# Side-chain replacements in a nanobody designed against CutA

The target was the divalent-cation tolerance protein CutA from Pirellulaceae.

Target sequence: MDDRPQLVVCLTTVSDQQQAETLAQSLIDQHLAACVQIDAPIKSYYRWDGKICVDPEVRLVIKTAADQSDALMRGLQKLHPYTQPQIVMLPCSDADPGYVDWVRRSINGETRQ

Starting nanobody, numbered sequentially: QVQLVESGGGLVQAGDSLRLSCAASGRTDSLKAVAWFRQAPGKEREFVAAIQLGLGVTYYADSVRGRFTISKDNAKNTVNLRMNSLKSEDTAIYYCAAIENLRGSNIVRAEDYDYWGQGTQVTVSS

The predicted pose of the binder on its target:
Amino acid sequence: MDDRPQLVVCLTTVSDQQQAETLAQSLIDQHLAACVQIDAPIKSYYRWDGKICVDPEVRLVIKTAADQSDALMRGLQKLHPYTQPQIVMLPCSDADPGYVDWVRRSINGETRQ
Amino acid sequence: QVQLVESGGGLVQAGDSLRLSCAASGRTDSLKAVAWFRQAPGKEREFVAAIQLGLGVTYYADSVRGRFTISKDNAKNTVNLRMNSLKSEDTAIYYCAAIENLRGSNIVRAEDYDYWGQGTQVTVSS
Repeated sequence: MDDRPQLVVCLTTVSDQQQAETLAQSLIDQHLAACVQIDAPIKSYYRWDGKICVDPEVRLVIKTAADQSDALMRGLQKLHPYTQPQIVMLPCSDADPGYVDWVRRSINGETRQ
Repeated sequence: QVQLVESGGGLVQAGDSLRLSCAASGRTDSLKAVAWFRQAPGKEREFVAAIQLGLGVTYYADSVRGRFTISKDNAKNTVNLRMNSLKSEDTAIYYCAAIENLRGSNIVRAEDYDYWGQGTQVTVSS
């Protein structure tokens, strides 16, 4: 049995709902992700350009296949509205085989055609 | 170094349409957003519209929503502001501005913009 990670979850944040929806749509349209979930707004504390900032943000939870993760990273770097965005890949230690199959079909453009 | 040059201003009648253009030159591939601001005599500079260059997301001040449209013309490397249904209240100097270090929801704040054009006058007579 293949025990390597088959699925990754990618976390990123943007400034508002409109950016989140536009980014999510673009990732799905380009087959970079099978699913993009958009969370309720969060409050982020961080240091930027020498000062502590507090901003509302919107988090995206992105699901894709592990072998698509490099393409997803490059796509996010190109599309992301921030100068230095959070883009973090989390390999899944396990996942339902049927869900993994669905993810792979989705990024290959094969979902029910 | 980035240079911004506005064009398309002029004198028009209330109800008319006008198109402003902002041409960017220099090291433009680091830019994250372009915006239009305006300043009427005796008033503070106010936000009009912005476009985030990567995603194409647009933002509008309440006073212009539904009448103005900001867009990017990739063939000409310009950002345009189409202004419909102009009112005398729209009379102002219109400035193009660009930002390299976009963060969060600050796309509407003038103080966050790194580069500014010289401005173009729009005068709307009744």

Nothing was measured, and all structures and effects on binding are a model's predictions.

## CDR3 and the CDR2 contact with target L79

The mutant N106G altered a CDR3 asparagine that had no stable target contact. Its rank was essentially unchanged, and the starting nanobody remained the working design. Glycine made no lasting contact either, suggesting that this position contributed little.

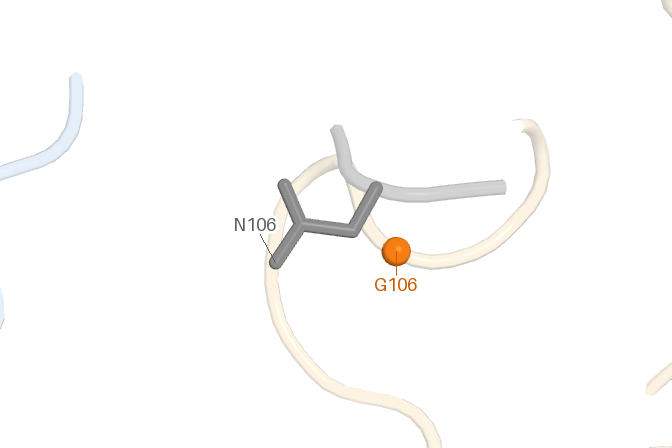
N106G, with no target residue near enough to draw; close-ups show old side chains in gray, new ones in orange and target residues in blue. Each close-up shows one of several predicted models, with close polar atoms joined by dashes; some don't hold up in repeat predictions, and the text doesn't count them.

In CDR2, G54N/L55T replaced a glycine that grazed target L79 and a leucine that packed against target Q19, T22, L23, L79 and P81. The mutant ranked far lower and could not be placed confidently. Threonine may have been too short and polar for this largely hydrophobic patch, although N54 could also have interfered.

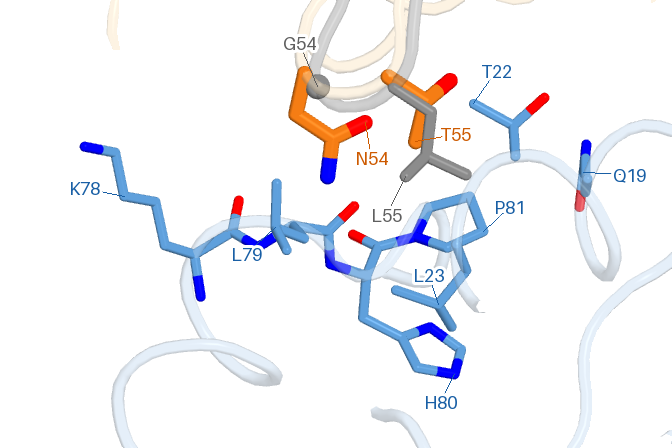
G54N/L55T laid onto the earlier pose, near target T22, L23, L79 and P81.

G54A/E100V changed the same glycine and a CDR3 glutamate whose backbone hydrogen-bonded to target T83. The pair was predicted to improve binding and entered the working design. A54 rested against target L79, while V100 only brushed T83. The added methyl plausibly filled a small hydrophobic gap, but removing the glutamate's charge may also have helped.

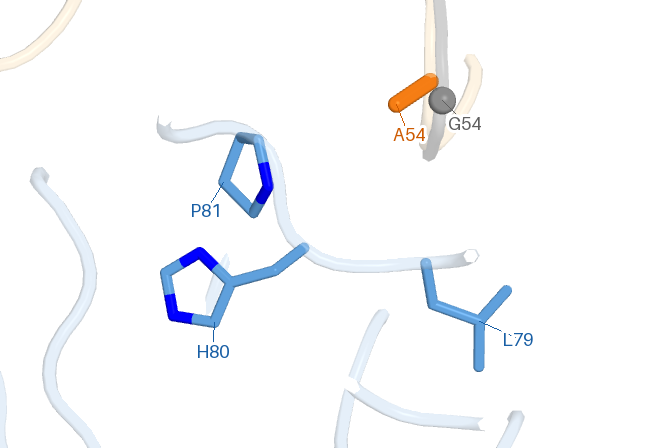
G54A beside target L79, H80 and P81.

## The target loops around D16 and T83

Y59H/G104K replaced a CDR2 tyrosine hydrogen-bonded to target D16 and Q19, and a CDR3 glycine lightly touching target Y46 and D55. It ranked lower. K104 gained a salt bridge to target D55 and packing on W48, but H59 lost both hydrogen bonds and binder L55 lost some packing. These losses apparently outweighed the gains.

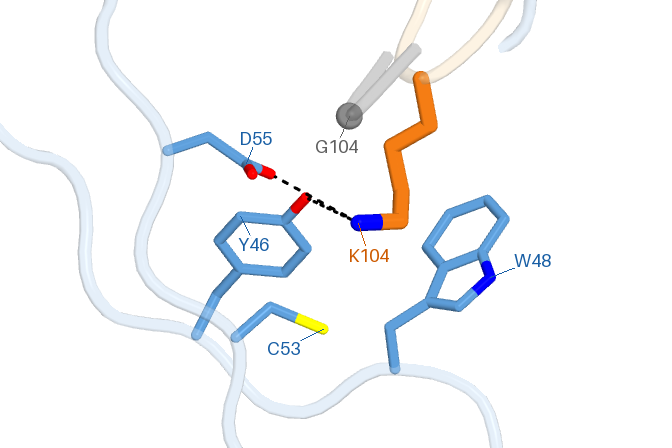
G104K with target Y46, W48, C53 and D55.

In CDR1, K32H replaced a lysine lying against target T83. This mutant was predicted to bind worse. Histidine merely skimmed the target loop from H80 to T83, perhaps because its ring lacked lysine's reach and flexibility.

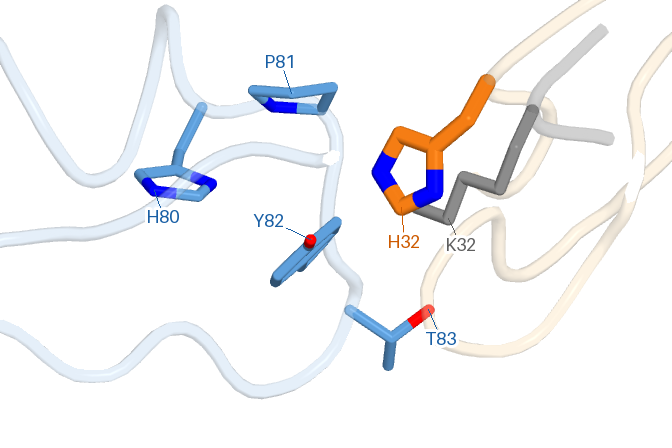
K32H beside target H80, P81, Y82 and T83.

N101D/G104N changed two CDR3 residues with marginal contacts, the first to target W48 and the second to target Y46 and D55. It ranked about level with the working design and was not kept. D101 packed against target Y82 and hydrogen-bonded to T83, N104 met target D55, and binder K32 shifted toward target H80 and P81. The added contacts did not explain the unchanged rank.

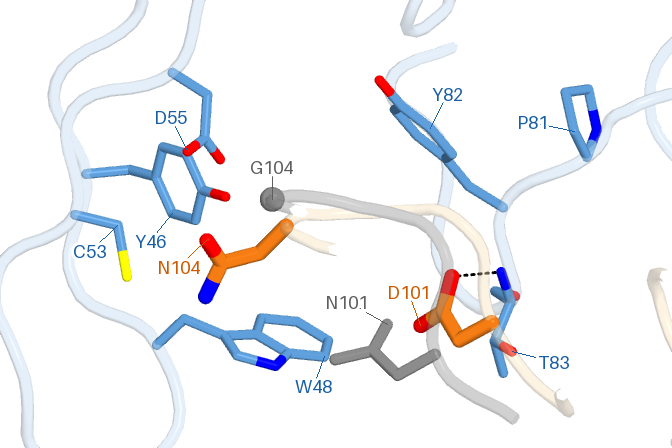
N101D/G104N with target W48, D55, Y82 and T83.

## The target helix at Q19 and the neighboring loops

K32L/V57N replaced the lysine on target T83 and a CDR2 valine seated on target Q18, Q19 and T22. It was predicted to impair binding severely, and no reliable pose emerged. Asparagine may have packed poorly on the helix, and leucine lacked lysine's charged tip, but the two effects could not be separated.

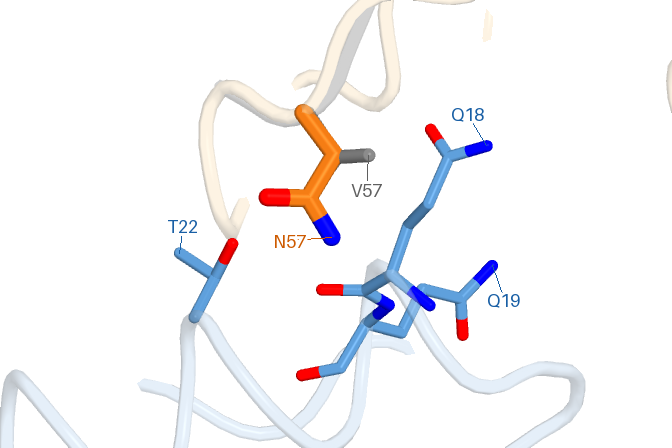
V57N superimposed on the earlier pose, with target Q18, Q19 and T22.

V34M/Q52L combined replacements of a CDR1 valine without steady target contact and a CDR2 glutamine that lay against target P81. The mutant ranked higher and became the working design. L52 packed against target Q19, whereas M34 stayed out of the interface. In CDR3, R103 gained a hydrogen bond to target Y46 and a salt bridge to target D55, and the G104 backbone bonded to target S15. Either replacement might have helped by adjusting how the binder's loops sat.

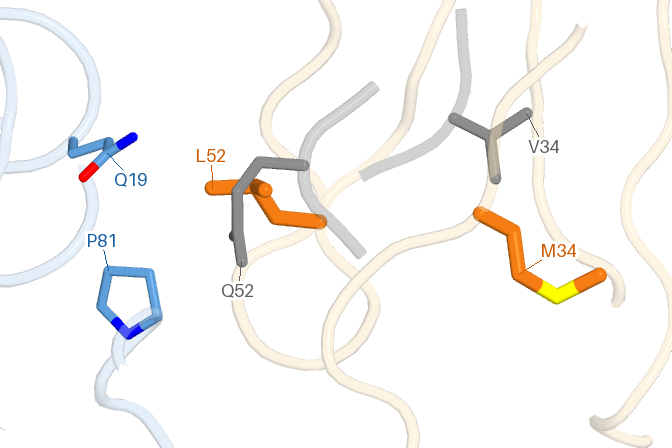
V34M/Q52L with target Q19 and P81.

A54S/L55Y altered the alanine on target L79 and the leucine on target T22, L23, L79 and P81. The resulting nanobody was predicted to bind far worse. Its placement was uncertain, but a bulky tyrosine and a polar serine probably fitted poorly where two aliphatic side chains had been.

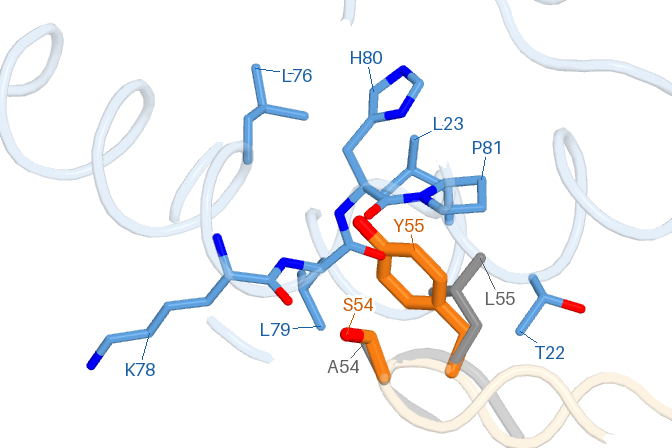
A54S/L55Y laid onto the earlier pose, near target T22, L23, L79 and P81.

N101D alone replaced an asparagine that now just reached target T83. It was predicted to improve binding and was carried forward. D101 packed against target Y82 and T83 and hydrogen-bonded to the T83 backbone. Binder K32 and L102 gained hydrogen bonds to the backbones of target H80 and P81, respectively, although some other contacts were lost. The carboxylate, a good hydrogen-bond acceptor, may have anchored CDR3 along this loop. The neutral result of N101D/G104N could have reflected either G104N or the earlier background.

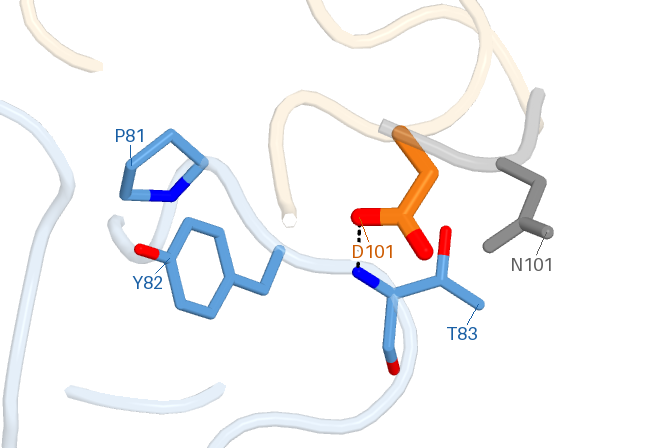
N101D with target P81, Y82 and T83.

T58V/Y59F changed a threonine whose backbone bonded to target Q18 and the tyrosine bonded to target D16 and Q19. The mutant ranked far lower. Both new residues made only glancing contacts, and those hydrogen bonds disappeared. Together with Y59H/G104K, this pointed to a role for the tyrosine hydroxyl, although neither mutant isolated it.

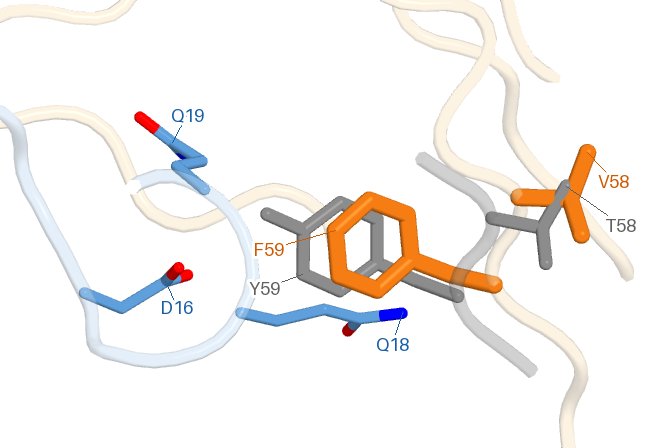
T58V/Y59F with target D16, Q18 and Q19.

L55Q/V57L replaced the leucine on target T22, L23 and L79 and the valine on target Q18 and T22. Binding was predicted to be much worse. Q55 no longer reached target L23, and although L57 still lay along the helix, binder T58 lost its backbone bond to target Q18. A polar amide on the hydrophobic patch and extra bulk at position 57 may both have contributed.

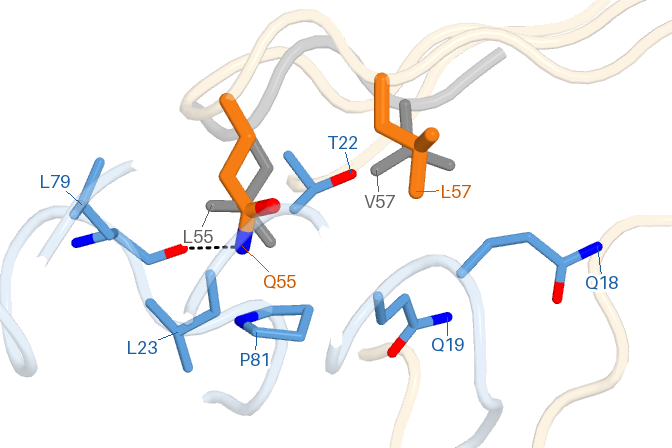
L55Q/V57L with target Q18, T22, L23 and L79.

L52K/V100S exchanged the leucine against target Q19 and the valine whose backbone by then bonded to target T83. It ranked far lower, with no dependable pose. Burying a lysine charge at position 52 was one plausible cost, and a more flexible CDR3 was another.

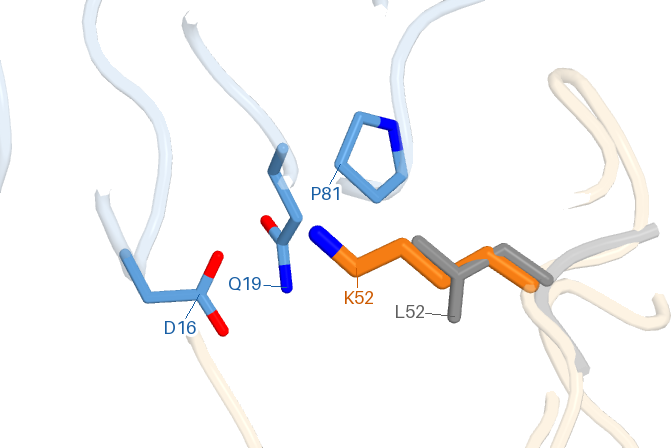
L52K superimposed on the earlier pose, with target D16, Q19 and P81.

## The target surface from T22 to Y82

L55Q/R103W changed the leucine on the hydrophobic patch and a CDR3 arginine resting on target Y82. The pair was predicted to impair binding greatly and gave no confident complex. Q55 had already appeared in a low-ranking mutant, so the loss could not be assigned to the large tryptophan ring.

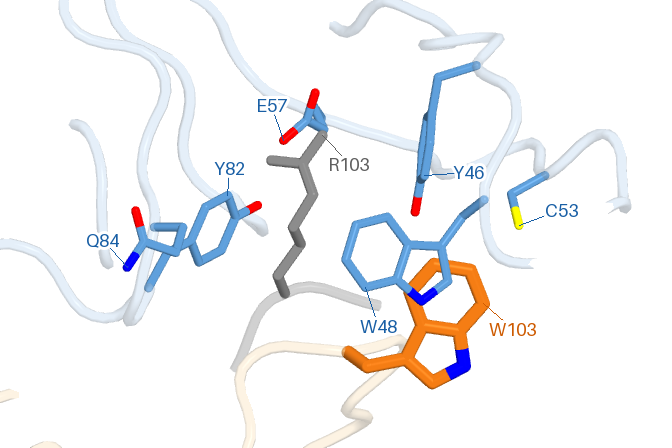
R103W laid onto the earlier pose, near target Y46, W48, E57 and Y82.

K32S/L55I replaced the same leucine and the lysine that bonded to the target H80 backbone and packed on P81. This mutant ranked lower. I55 retained target T22 and L23 but lost L79, S32 only grazed the target loop, and binder V100 and D101 each lost a hydrogen bond to target T83, though D101 formed another. Serine's short reach and isoleucine's different branching were both possible causes.

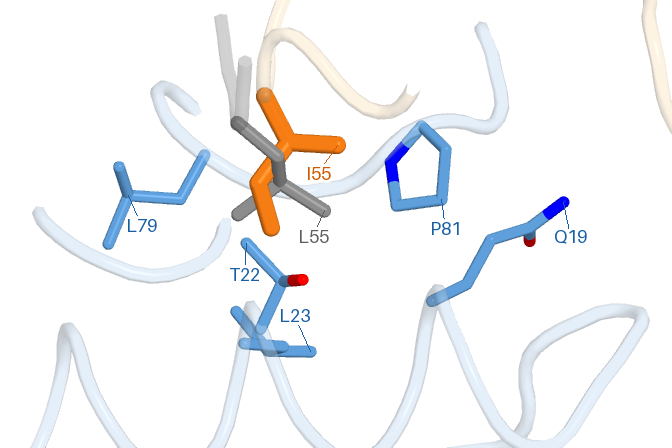
L55I with target T22, L23, L79 and P81.

K32S/R103M removed the lysine on target H80 and P81 together with the arginine on target Y82. It was predicted to bind far worse, and its pose was unresolved. Losing two positive charges may have mattered, since binder R103 lay near acidic target residues.

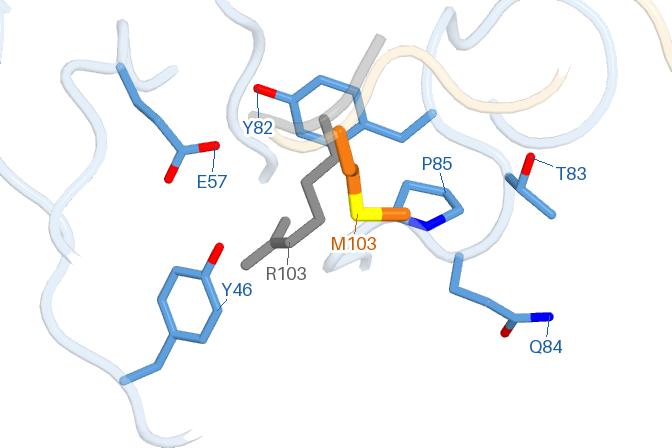
R103M superimposed on the earlier pose, with target Y46, E57 and Y82.

V57Q replaced only the valine against target Q18 and T22. It ranked lower. Glutamine hydrogen-bonded to both residues, yet the bond from the binder T58 backbone to target Q18 was lost, as with L55Q/V57L. A longer side chain probably held the CDR2 backbone away from the helix.

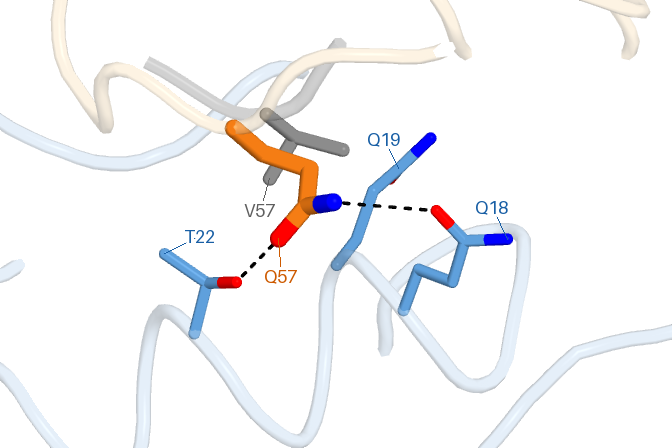
V57Q beside target Q18, Q19 and T22.

L102T altered a CDR3 leucine that packed against target P81 and Y82 and bonded through its backbone to target S15 and P81. The replacement was predicted to impair binding. Threonine hydrogen-bonded to the P81 backbone but lost the packing, and binder K32 released target H80. One polar contact apparently could not substitute for hydrophobic cover over two rings.

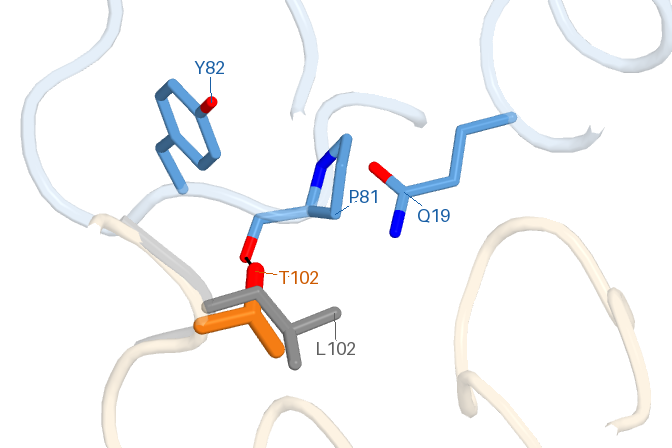
L102T with target Q19, P81 and Y82.

A54G/V100E returned the alanine on target L79 and the valine bonded to target T83 to their starting identities. It ranked lower and was not adopted. E100 kept the backbone bond, while G54 scarcely reached target L79 and binder L55 traded target T22 for P81. This was consistent with a useful methyl at position 54, though the two positions were again changed together.

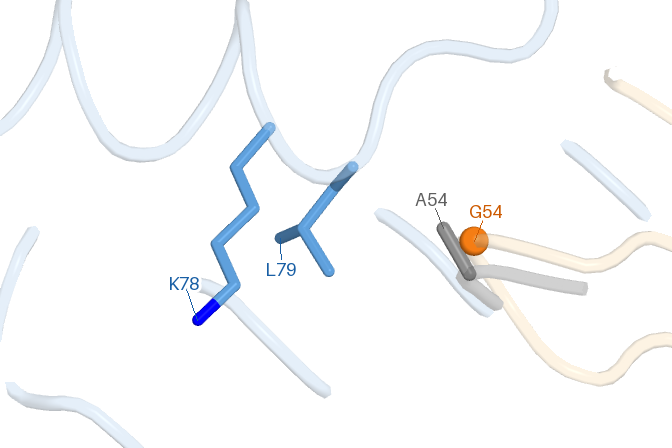
A54G beside target K78 and L79.

## The interface as a whole

The best design was V34M/Q52L/G54A/E100V/N101D, which ranked far higher than the start and had a confidently predicted interface.

Final sequence: QVQLVESGGGLVQAGDSLRLSCAASGRTDSLKAMAWFRQAPGKEREFVAAILLALGVTYYADSVRGRFTISKDNAKNTVNLRMNSLKSEDTAIYYCAAIVDLRGSNIVRAEDYDYWGQGTQVTVSS

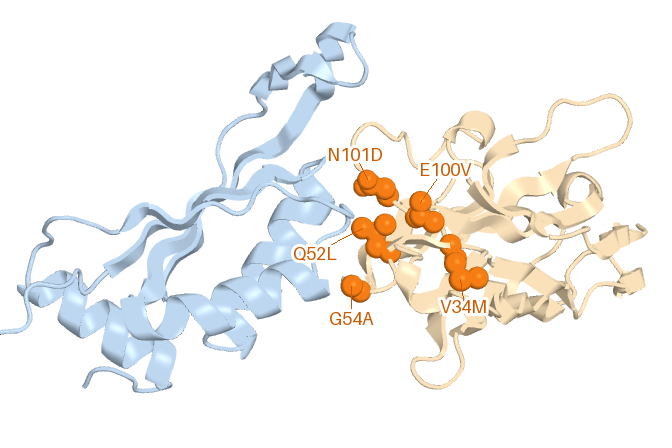
The final complex, with the target in pale blue, the binder in pale orange and side chains that differ from the start as orange spheres.

In binder CDR2, the predictions favored closely fitting aliphatic side chains: leucine at 52 against target Q19, alanine at 54 against L79, leucine at 55 across T22, L23 and L79, and valine at 57 against Q18 and T22. Beside these, they favored a backbone bond from binder T58 to target Q18 and a tyrosine at 59 bonding to target D16 and Q19.

Along the target loop from H80 to T83, the preferred binder offered a long lysine at 32, a backbone hydrogen bond at 100, an aspartate acceptor at 101 and a hydrophobic leucine at 102. Arginine at 103 was also retained, though it was tested only in pairs.

The predictions disfavored glutamine at binder position 57, histidine at 32 and threonine at 102. Paired replacements also argued against polar, bulky or differently branched residues at 55, a charge at 52 and loss of the hydroxyl at 59. New hydrogen bonds or salt bridges often failed to compensate for disturbed packing or lost backbone contacts.